The binder covers a patch of the target where an exposed strand edge runs beside a helix, with hydrophobic side chains between them and acidic ones around the helix's end. The target is the FAD-binding domain of a probable flavin reductase from Aliivibrio fischeri. The binder, an 86-residue miniprotein, meets it mainly with its first strand and first helix.

Target sequence: MIVDGRVSKIVLASIKNNIYKVFITVNSPIKFIAGQFVMVTINGKKCPFSIANCPTKNHEIELHIGSSNKDCSLDIIEYFVDALVEEVAIELDAPHGNAWLR

Starting binder: MKKKKREKEDFELEIIFPLGGKTYKIKFKIGNNNNPSLIKEFILEVLRLVQKNEFKDLEEVLKNVKEIIDSYKARGLDVEITFKEV

The two are predicted to dock like this:
């Protein structure tokens, strides 16, 4: 499902591990369960991000960008910074994940 | 209106980091009236500084952050900083 969201805040949560928290306010609630993720297209690449917040708070999405073991390039961080600063909507493809593989 | 109008809000950036067994927070409040390119450049410069440094000294962190702030304020950036131990 495609929903529009606005980045509201970016937090660098761990300097040593390059973990970012990105907070996104969505225009439509996303129904998800714990362990699911969103897909965001950045520079023509679909990038998965785990949904870190409680499913009961479905109008604000907290993403953790913690796979930045140097594979999370500056392009990903720059994309979210750009969305924050320009105050433009981004498209979230959500939810995704193996709920049926329990 | 074809798109939702932009509301006038200051931008916030928070950096939370451990150093010397303590945890510190630096919060940047960046005026929304600035040039968006200048705001973006500042945020990315601060993030690069923090990502590349293995901080051994709180004084060094604050000095480097202050130098970036002073440079961008000279270029017209409206930014306020709050620092505290958490």
């Amino acid at each position: 499902m495609i929903v529009d969201g606005r980045v509201s805040k970016i937090v660098l949560a761990s300097i040593k591990n390059n973990i970012y928290k990105v907070f996104i306010t969505v225009n439509s609630p996303i129904k998800f369960i714990a362990g699911q993720f969103v897909m965001v297209t950045i520079n023509g690449k679909k990038c998965p991000f785990s949904i870190a917040n409680c499913p009961t708070k479905n109008h604000e999405i907290e993403l953790h960008i913690g796979s930045s073991n140097k594979d999370c390039s500056l392009d990903i961080i720059e994309y979210f910074v750009d969305a924050l600063v320009e105050e433009v909507a981004i498209e979230l493809d959500a939810p995704h994940g193996n709920a049926w593989l329990r | 209106m074809k798109k939702k109008k932009r509301e006038k809000e200051d931008f916030e950036l928070e950096i939370i980091f451990p150093l010397g067994g303590k945890t510190y927070k630096i919060k940047f409040k960046i005026g929304n009236n600035n040039n968006p390119s200048l705001i973006k450049e500042f945020i990315l410069e601060v993030l690069r500084l923090v990502q590349k440094n293995e901080f051994k000294d709180l004084e060094e962190v604050l000095k480097n952050v202050k130098e970036i702030i002073d440079s961008y304020k000279a270029r017209g950036l409206d930014v306020e900083i709050t620092f505290k131990e958490v």

All structures and binding effects here come from computation, not experiment. Each mutant is made from the best design so far and compared with it.

## Binder Glu12

What does Glu12 to Gln do? This strand residue only grazes target Ile10. The modelled interface is essentially unchanged, and the replacement is not kept. Gln12 brushes target Leu84 instead, so the lost charge probably had little to do here.

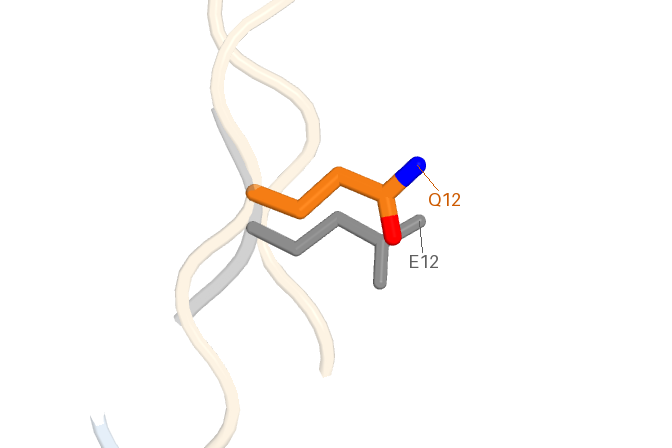
Glu12 to Gln, with the old side chain gray and the new one orange; target residues, blue in these close-ups, are too distant to appear here. In every panel, a dashed line is a polar contact in that particular model; the description keeps to bonds found in a majority of the models.

## Binder Gln51

How does Gln51 to Tyr fare? From the helix, Gln51 rests against target Tyr20 and hydrogen-bonds to it. The mutant is about level by the score, so Gln stays. Tyr51 lies against target Tyr20 and Ser67 and makes a backbone hydrogen bond with Asn18, while binder Leu47 reaches target Ile77. These gains may merely offset the lost bond to Tyr20.

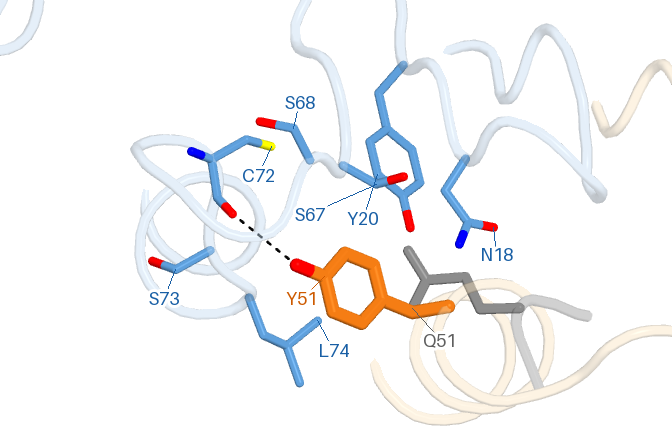
Gln51 to Tyr, with target residues including Asn18, Tyr20 and Ser67.

## Binder Phe11, Ile16 and Ile43

What follows from combining Phe11 to Leu, Ile16 to Val and Ile43 to Gln? Phe11 covers target Leu84 and Val85, Ile16 pairs its backbone with target Leu12, and helix residue Ile43 touches target Val81. The set is predicted to weaken binding and is dropped. The mutant has no reliable placement on the target. Shrinking two hydrophobic side chains and making a third polar may remove too much packing, but none can be blamed individually.

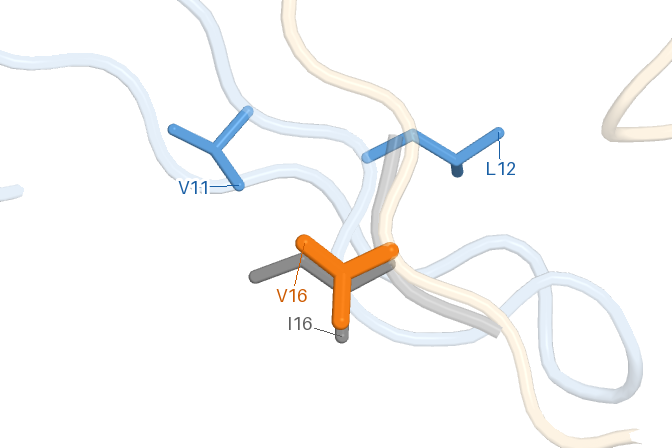
Ile16 to Val, laid onto the earlier design's pose beside target Val11 and Leu12.

## Binder Leu44

What is the effect of Leu44 to Asp? This helix leucine sits against target Glu78 and Val81. The replacement is computed to be unfavorable, and Leu remains. No dependable binding pose emerges. Asp would put a negative charge beside Glu78 and take hydrophobic cover from Val81, either of which could account for the loss.

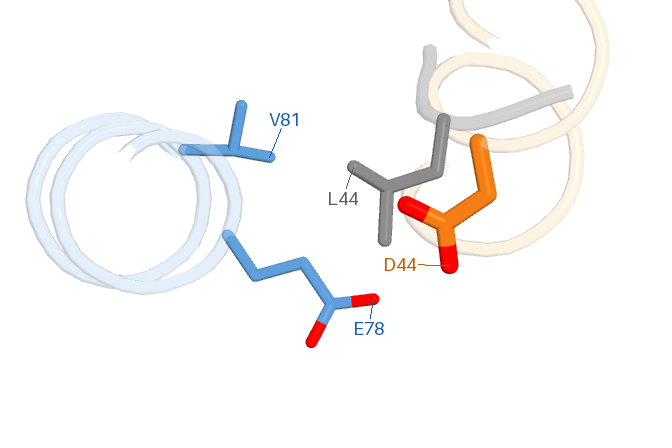
Leu44 to Asp, near target Glu78 and Val81.

## Binder Ile43

What happens with Ile43 to Met? The isoleucine contacts target Val81. Predicted binding hardly moves, so Ile is retained. Met43 spreads across target Val81, Leu84 and Val85, and binder Glu14 gains a backbone hydrogen bond to target Ile10. The wider reach may be offset by the cost of ordering a flexible side chain.

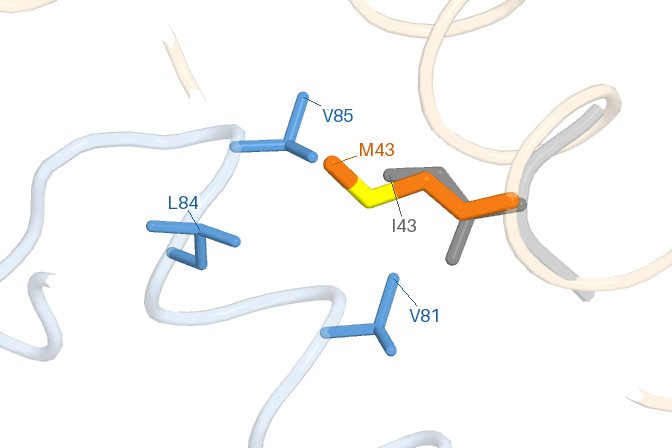
Ile43 to Met, facing target Val81, Leu84 and Val85.

## Binder Glu7, Ile16 and Lys40

How do Glu7 to Ile, Ile16 to Thr and Lys40 to Arg act together? Glu7, in a loop, has no lasting target contact. Ile16 pairs with the backbone of target Leu12, and helix residue Lys40 forms salt bridges with target Glu78 and Asp82. The modelled interface deteriorates, and all three are discarded. The binder's position becomes uncertain, leaving no contacts to interpret. Arg preserves the positive charge, but its own effect cannot be separated from the others.

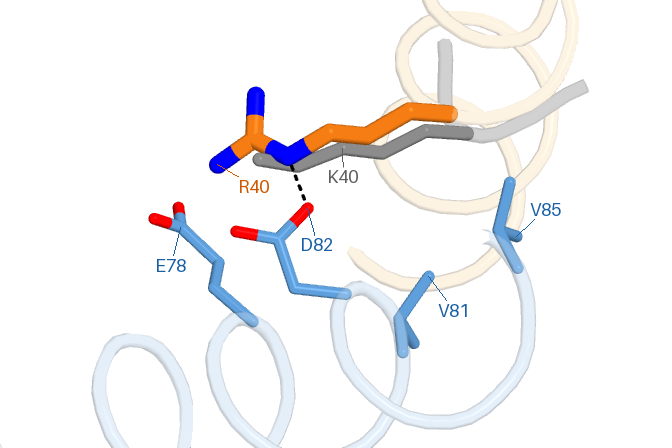
Lys40 to Arg, with target Glu78, Val81, Asp82 and Val85.

## Binder Pro36

What comes of Pro36 to Lys? At the start of the binder's helix, the proline lightly touches target Val85 and Glu86. The replacement is predicted to strengthen binding and joins the best design so far. Lys36 lies along both residues, hydrogen-bonds to the backbone of Val85 and forms a salt bridge with target Glu87. A long, positive side chain probably suits this acidic helix end, and it can donate hydrogen bonds where proline cannot.

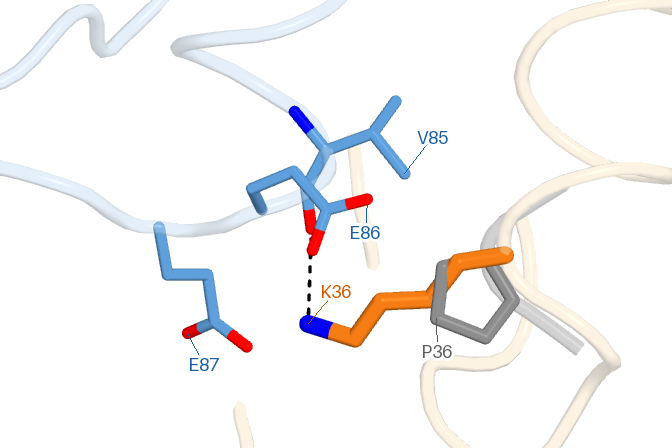
Pro36 to Lys, beside target Val85, Glu86 and Glu87.

## Binder Leu47

How does the helix take Leu47 to Arg? In the best design so far, Leu47 leans on target Tyr20. The change is computed to be roughly neutral and is not adopted. Arg47 hydrogen-bonds to Tyr20 and packs against it and target Ile77. Binder Leu13 and Ile16 gain contacts with the target strand, but binder Leu44 loses target Val81, so gains and losses may cancel.

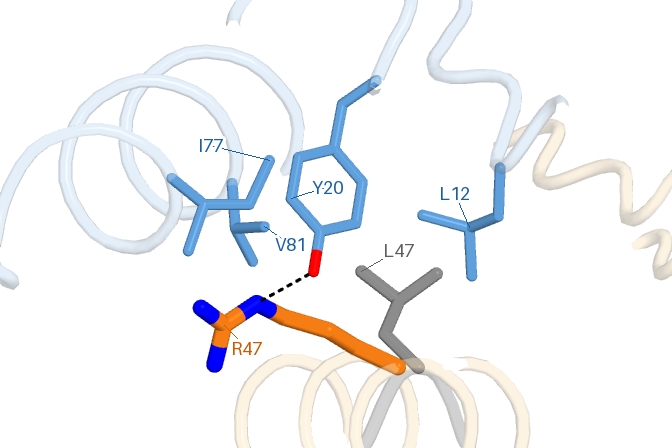
Leu47 to Arg, among target Leu12, Tyr20, Ile77 and Val81.

## Binder Leu47 again

And what of Leu47 to Pro, at the same contact with target Tyr20? By the score there is little difference, and Leu stays. Pro47 touches target Leu12 and Tyr20. Binder Ile15 and Lys40 gain packing, while binder Lys36 loses its hydrogen bond, salt bridge and contact with target Glu86. Proline usually strains a helix, so the tolerance is surprising, though all three residues tried here do maintain contact with Tyr20.

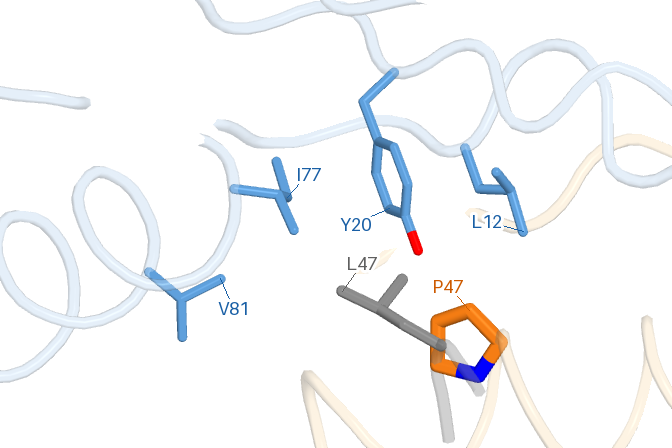
Leu47 to Pro, among target Leu12, Tyr20, Ile77 and Val81.

## Binder Val50

What does Val50 to Phe bring? This helix valine touches target Leu12 and Ile15. The modelled interface improves, and Phe50 is carried forward. The ring contacts only Ile15 on the target, while the binder's own Ile15 now meets target Leu12. The larger side chain may adjust how the binder's helix and strand sit together, but the contacts alone do not explain the gain.

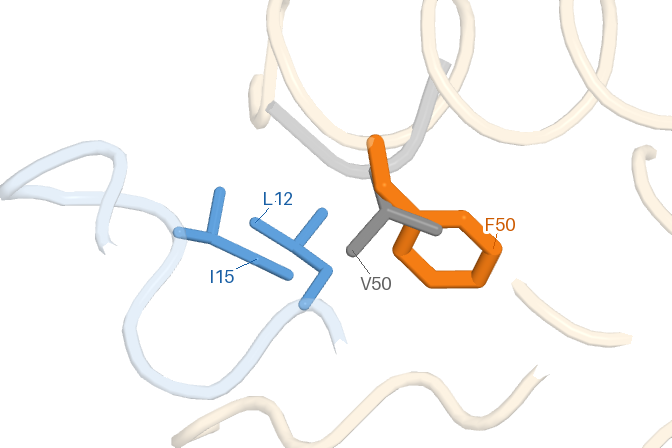
Val50 to Phe, next to target Leu12 and Ile15.

## Binder Ile39

How does Ile39 to Met compare? From the helix, Ile39 presses on target Val85. The mutant is inferior by the score, so Ile is kept. Met39 touches the same valine, and the contacts offer no explanation. Perhaps the stiffer, branched isoleucine fits this spot more snugly.

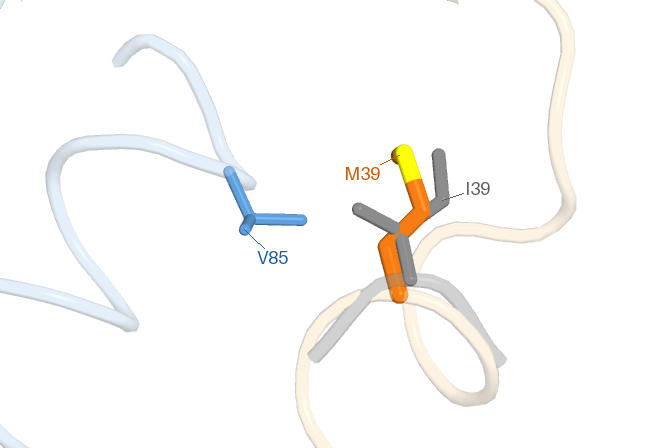
Ile39 to Met, against target Val85.

## Binder Glu12, Asn35 and Asp57

What results from Glu12 to Leu, Asn35 to Pro and Asp57 to Ser? Glu12 now skims target Lys9, Ile10 and Leu84, and the other two are loop residues without steady target contacts. The combination is computed to be unfavorable and is set aside. Leu12 skims the same residues, and neither loop position gains a partner. Lost attraction to target Lys9 or altered loop shape is possible, but the cause is unresolved.

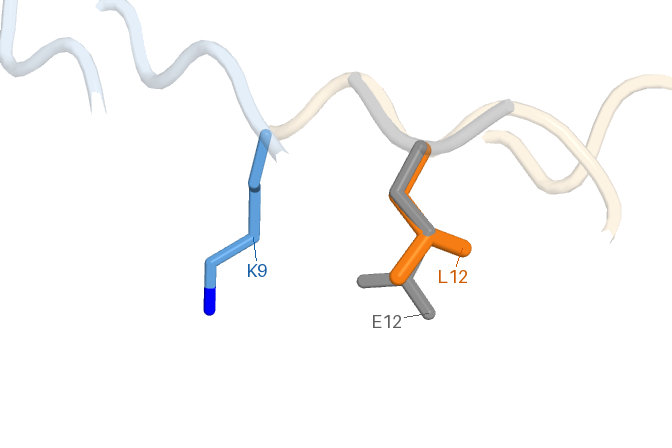
Glu12 to Leu, near target Lys9.

## Binder Phe11

What changes with Phe11 to His? The strand's phenyl ring now contacts target Leu84, Val85 and Glu87. Binding is predicted to stay about the same, and Phe remains at this step. His11 keeps Val85 and Glu87 but not Leu84. Binder Lys40 gains target Glu86, while binder Lys36 loses its salt bridge to Glu87. A smaller, polar ring seems adequate on this partly charged rim.

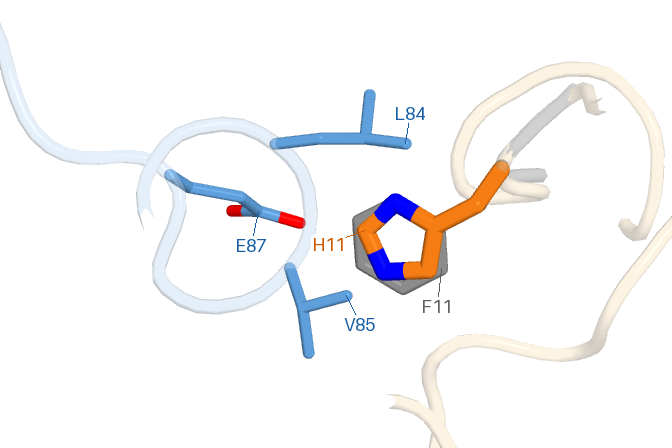
Phe11 to His, with target Leu84, Val85 and Glu87.

## Binder Ile16

What does Ile16 to Thr do by itself? Besides pairing with the backbone of target Leu12, Ile16 now packs against target Val11 and Ala13. The replacement is predicted to weaken binding and is rejected. Thr16 retains the backbone hydrogen bond but loses both side-chain contacts, suggesting that strand pairing needs hydrophobic support here. That fits both earlier mutants that shortened this residue, although they carried other changes.

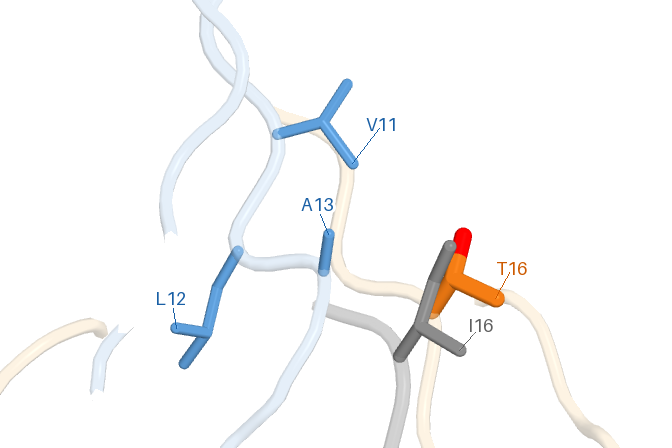
Ile16 to Thr, alongside target Val11, Leu12 and Ala13.

## Binder Phe11, Glu14 and Phe17

How does the strand respond to Phe11 to Trp, Glu14 to Val and Phe17 to Val? Phe11 contacts target Leu84, Val85 and Glu87, and Phe17 touches target Ile15. Glu14 forms a salt bridge with target Lys9, packs against Val11 and pairs with the backbone of Ile10 and Leu12.

The modelled interface deteriorates sharply, and the mutant goes no further. Trp11 and Val17 keep the same partners, but Val14 only brushes the target strand, with the salt bridge and backbone bonds gone. Binder Asn32 and Lys36 also lose hydrogen bonds, and binder Leu47 loses target Leu12. Disrupted strand pairing is a plausible cause, though any of the three replacements could contribute.

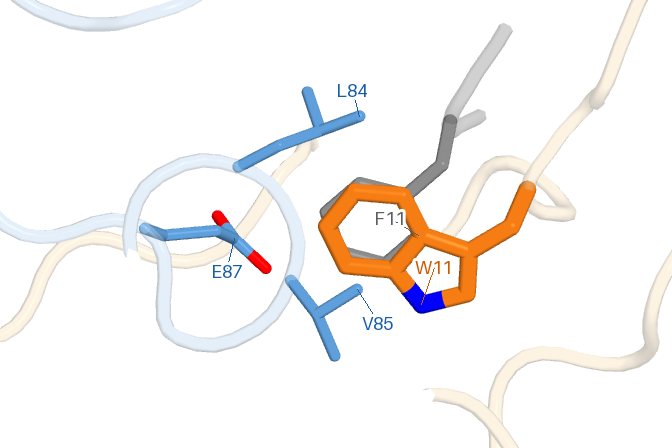
Phe11 to Trp, with target Leu84, Val85 and Glu87.

## Binder Phe11, Asn32 and Leu77

What is the joint effect of Phe11 to His, Asn32 to Lys and Leu77 to Val? Phe11 meets target Leu84, Val85 and Glu87, and loop residue Asn32 hydrogen-bonds to that glutamate. Binder Leu77, in the third strand, has no regular target contact.

This mutant is superior by the score, and all three replacements are kept. His11 touches target Val85 and Glu87, Lys32 forms a salt bridge with Glu87, and Val77 gains no target partner. Since His11 alone made little difference, the new charge pair is an appealing explanation, but Lys32 is never tested separately.

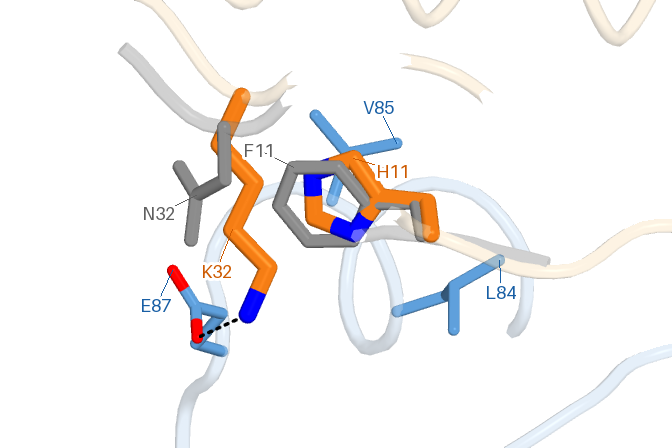
Phe11 to His and Asn32 to Lys, near target Leu84, Val85 and Glu87.

## The resulting design

The best design overall carries Phe11 to His, Asn32 to Lys, Pro36 to Lys, Val50 to Phe and Leu77 to Val. It is far superior to the start by the score, and its interface is predicted with confidence.

Final binder: MKKKKREKEDHELEIIFPLGGKTYKIKFKIGKNNNKSLIKEFILEVLRLFQKNEFKDLEEVLKNVKEIIDSYKARGVDVEITFKEV

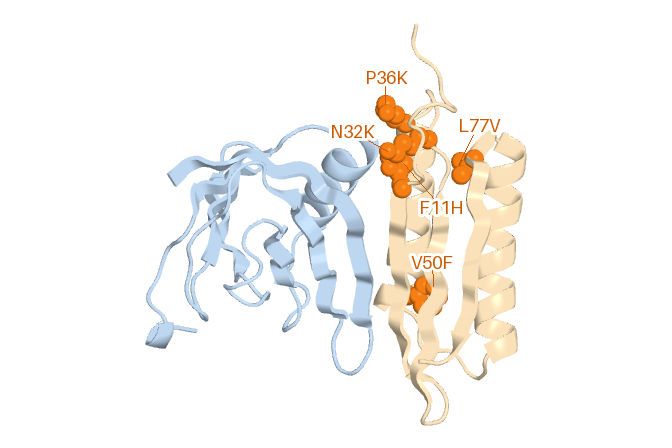
The final complex, with the target pale blue, the binder pale orange and the side chains that differ from the start as orange spheres.

## What this target wants

Along the target's exposed strand, the predictions favor backbone pairing with Ile10 and Leu12, supplied by binder Glu14 and Ile16. Glu14 adds a salt bridge to target Lys9, and Ile16 adds hydrophobic packing on target Val11.

Against the target's helix, they favor hydrophobic binder residues: Ile39 on Val85, and Ile43 (or Met) and Leu44 on Val81. Around the acidic target residues Asp82, Glu86 and Glu87, they favor lysines at binder positions 32, 36 and 40, with only Lys36 shown to help by itself. Phe is preferred to Val at binder position 50, although it has no steady target contact in the final model. Binder positions 47 and 51, beside target Tyr20, tolerate varied side chains, and position 11 accepts Phe or His.

The predictions argue against Asp at binder position 44, Thr at 16, Met at 39 and changes that undo the strand pairing. Extra contacts alone do not guarantee stronger predicted binding.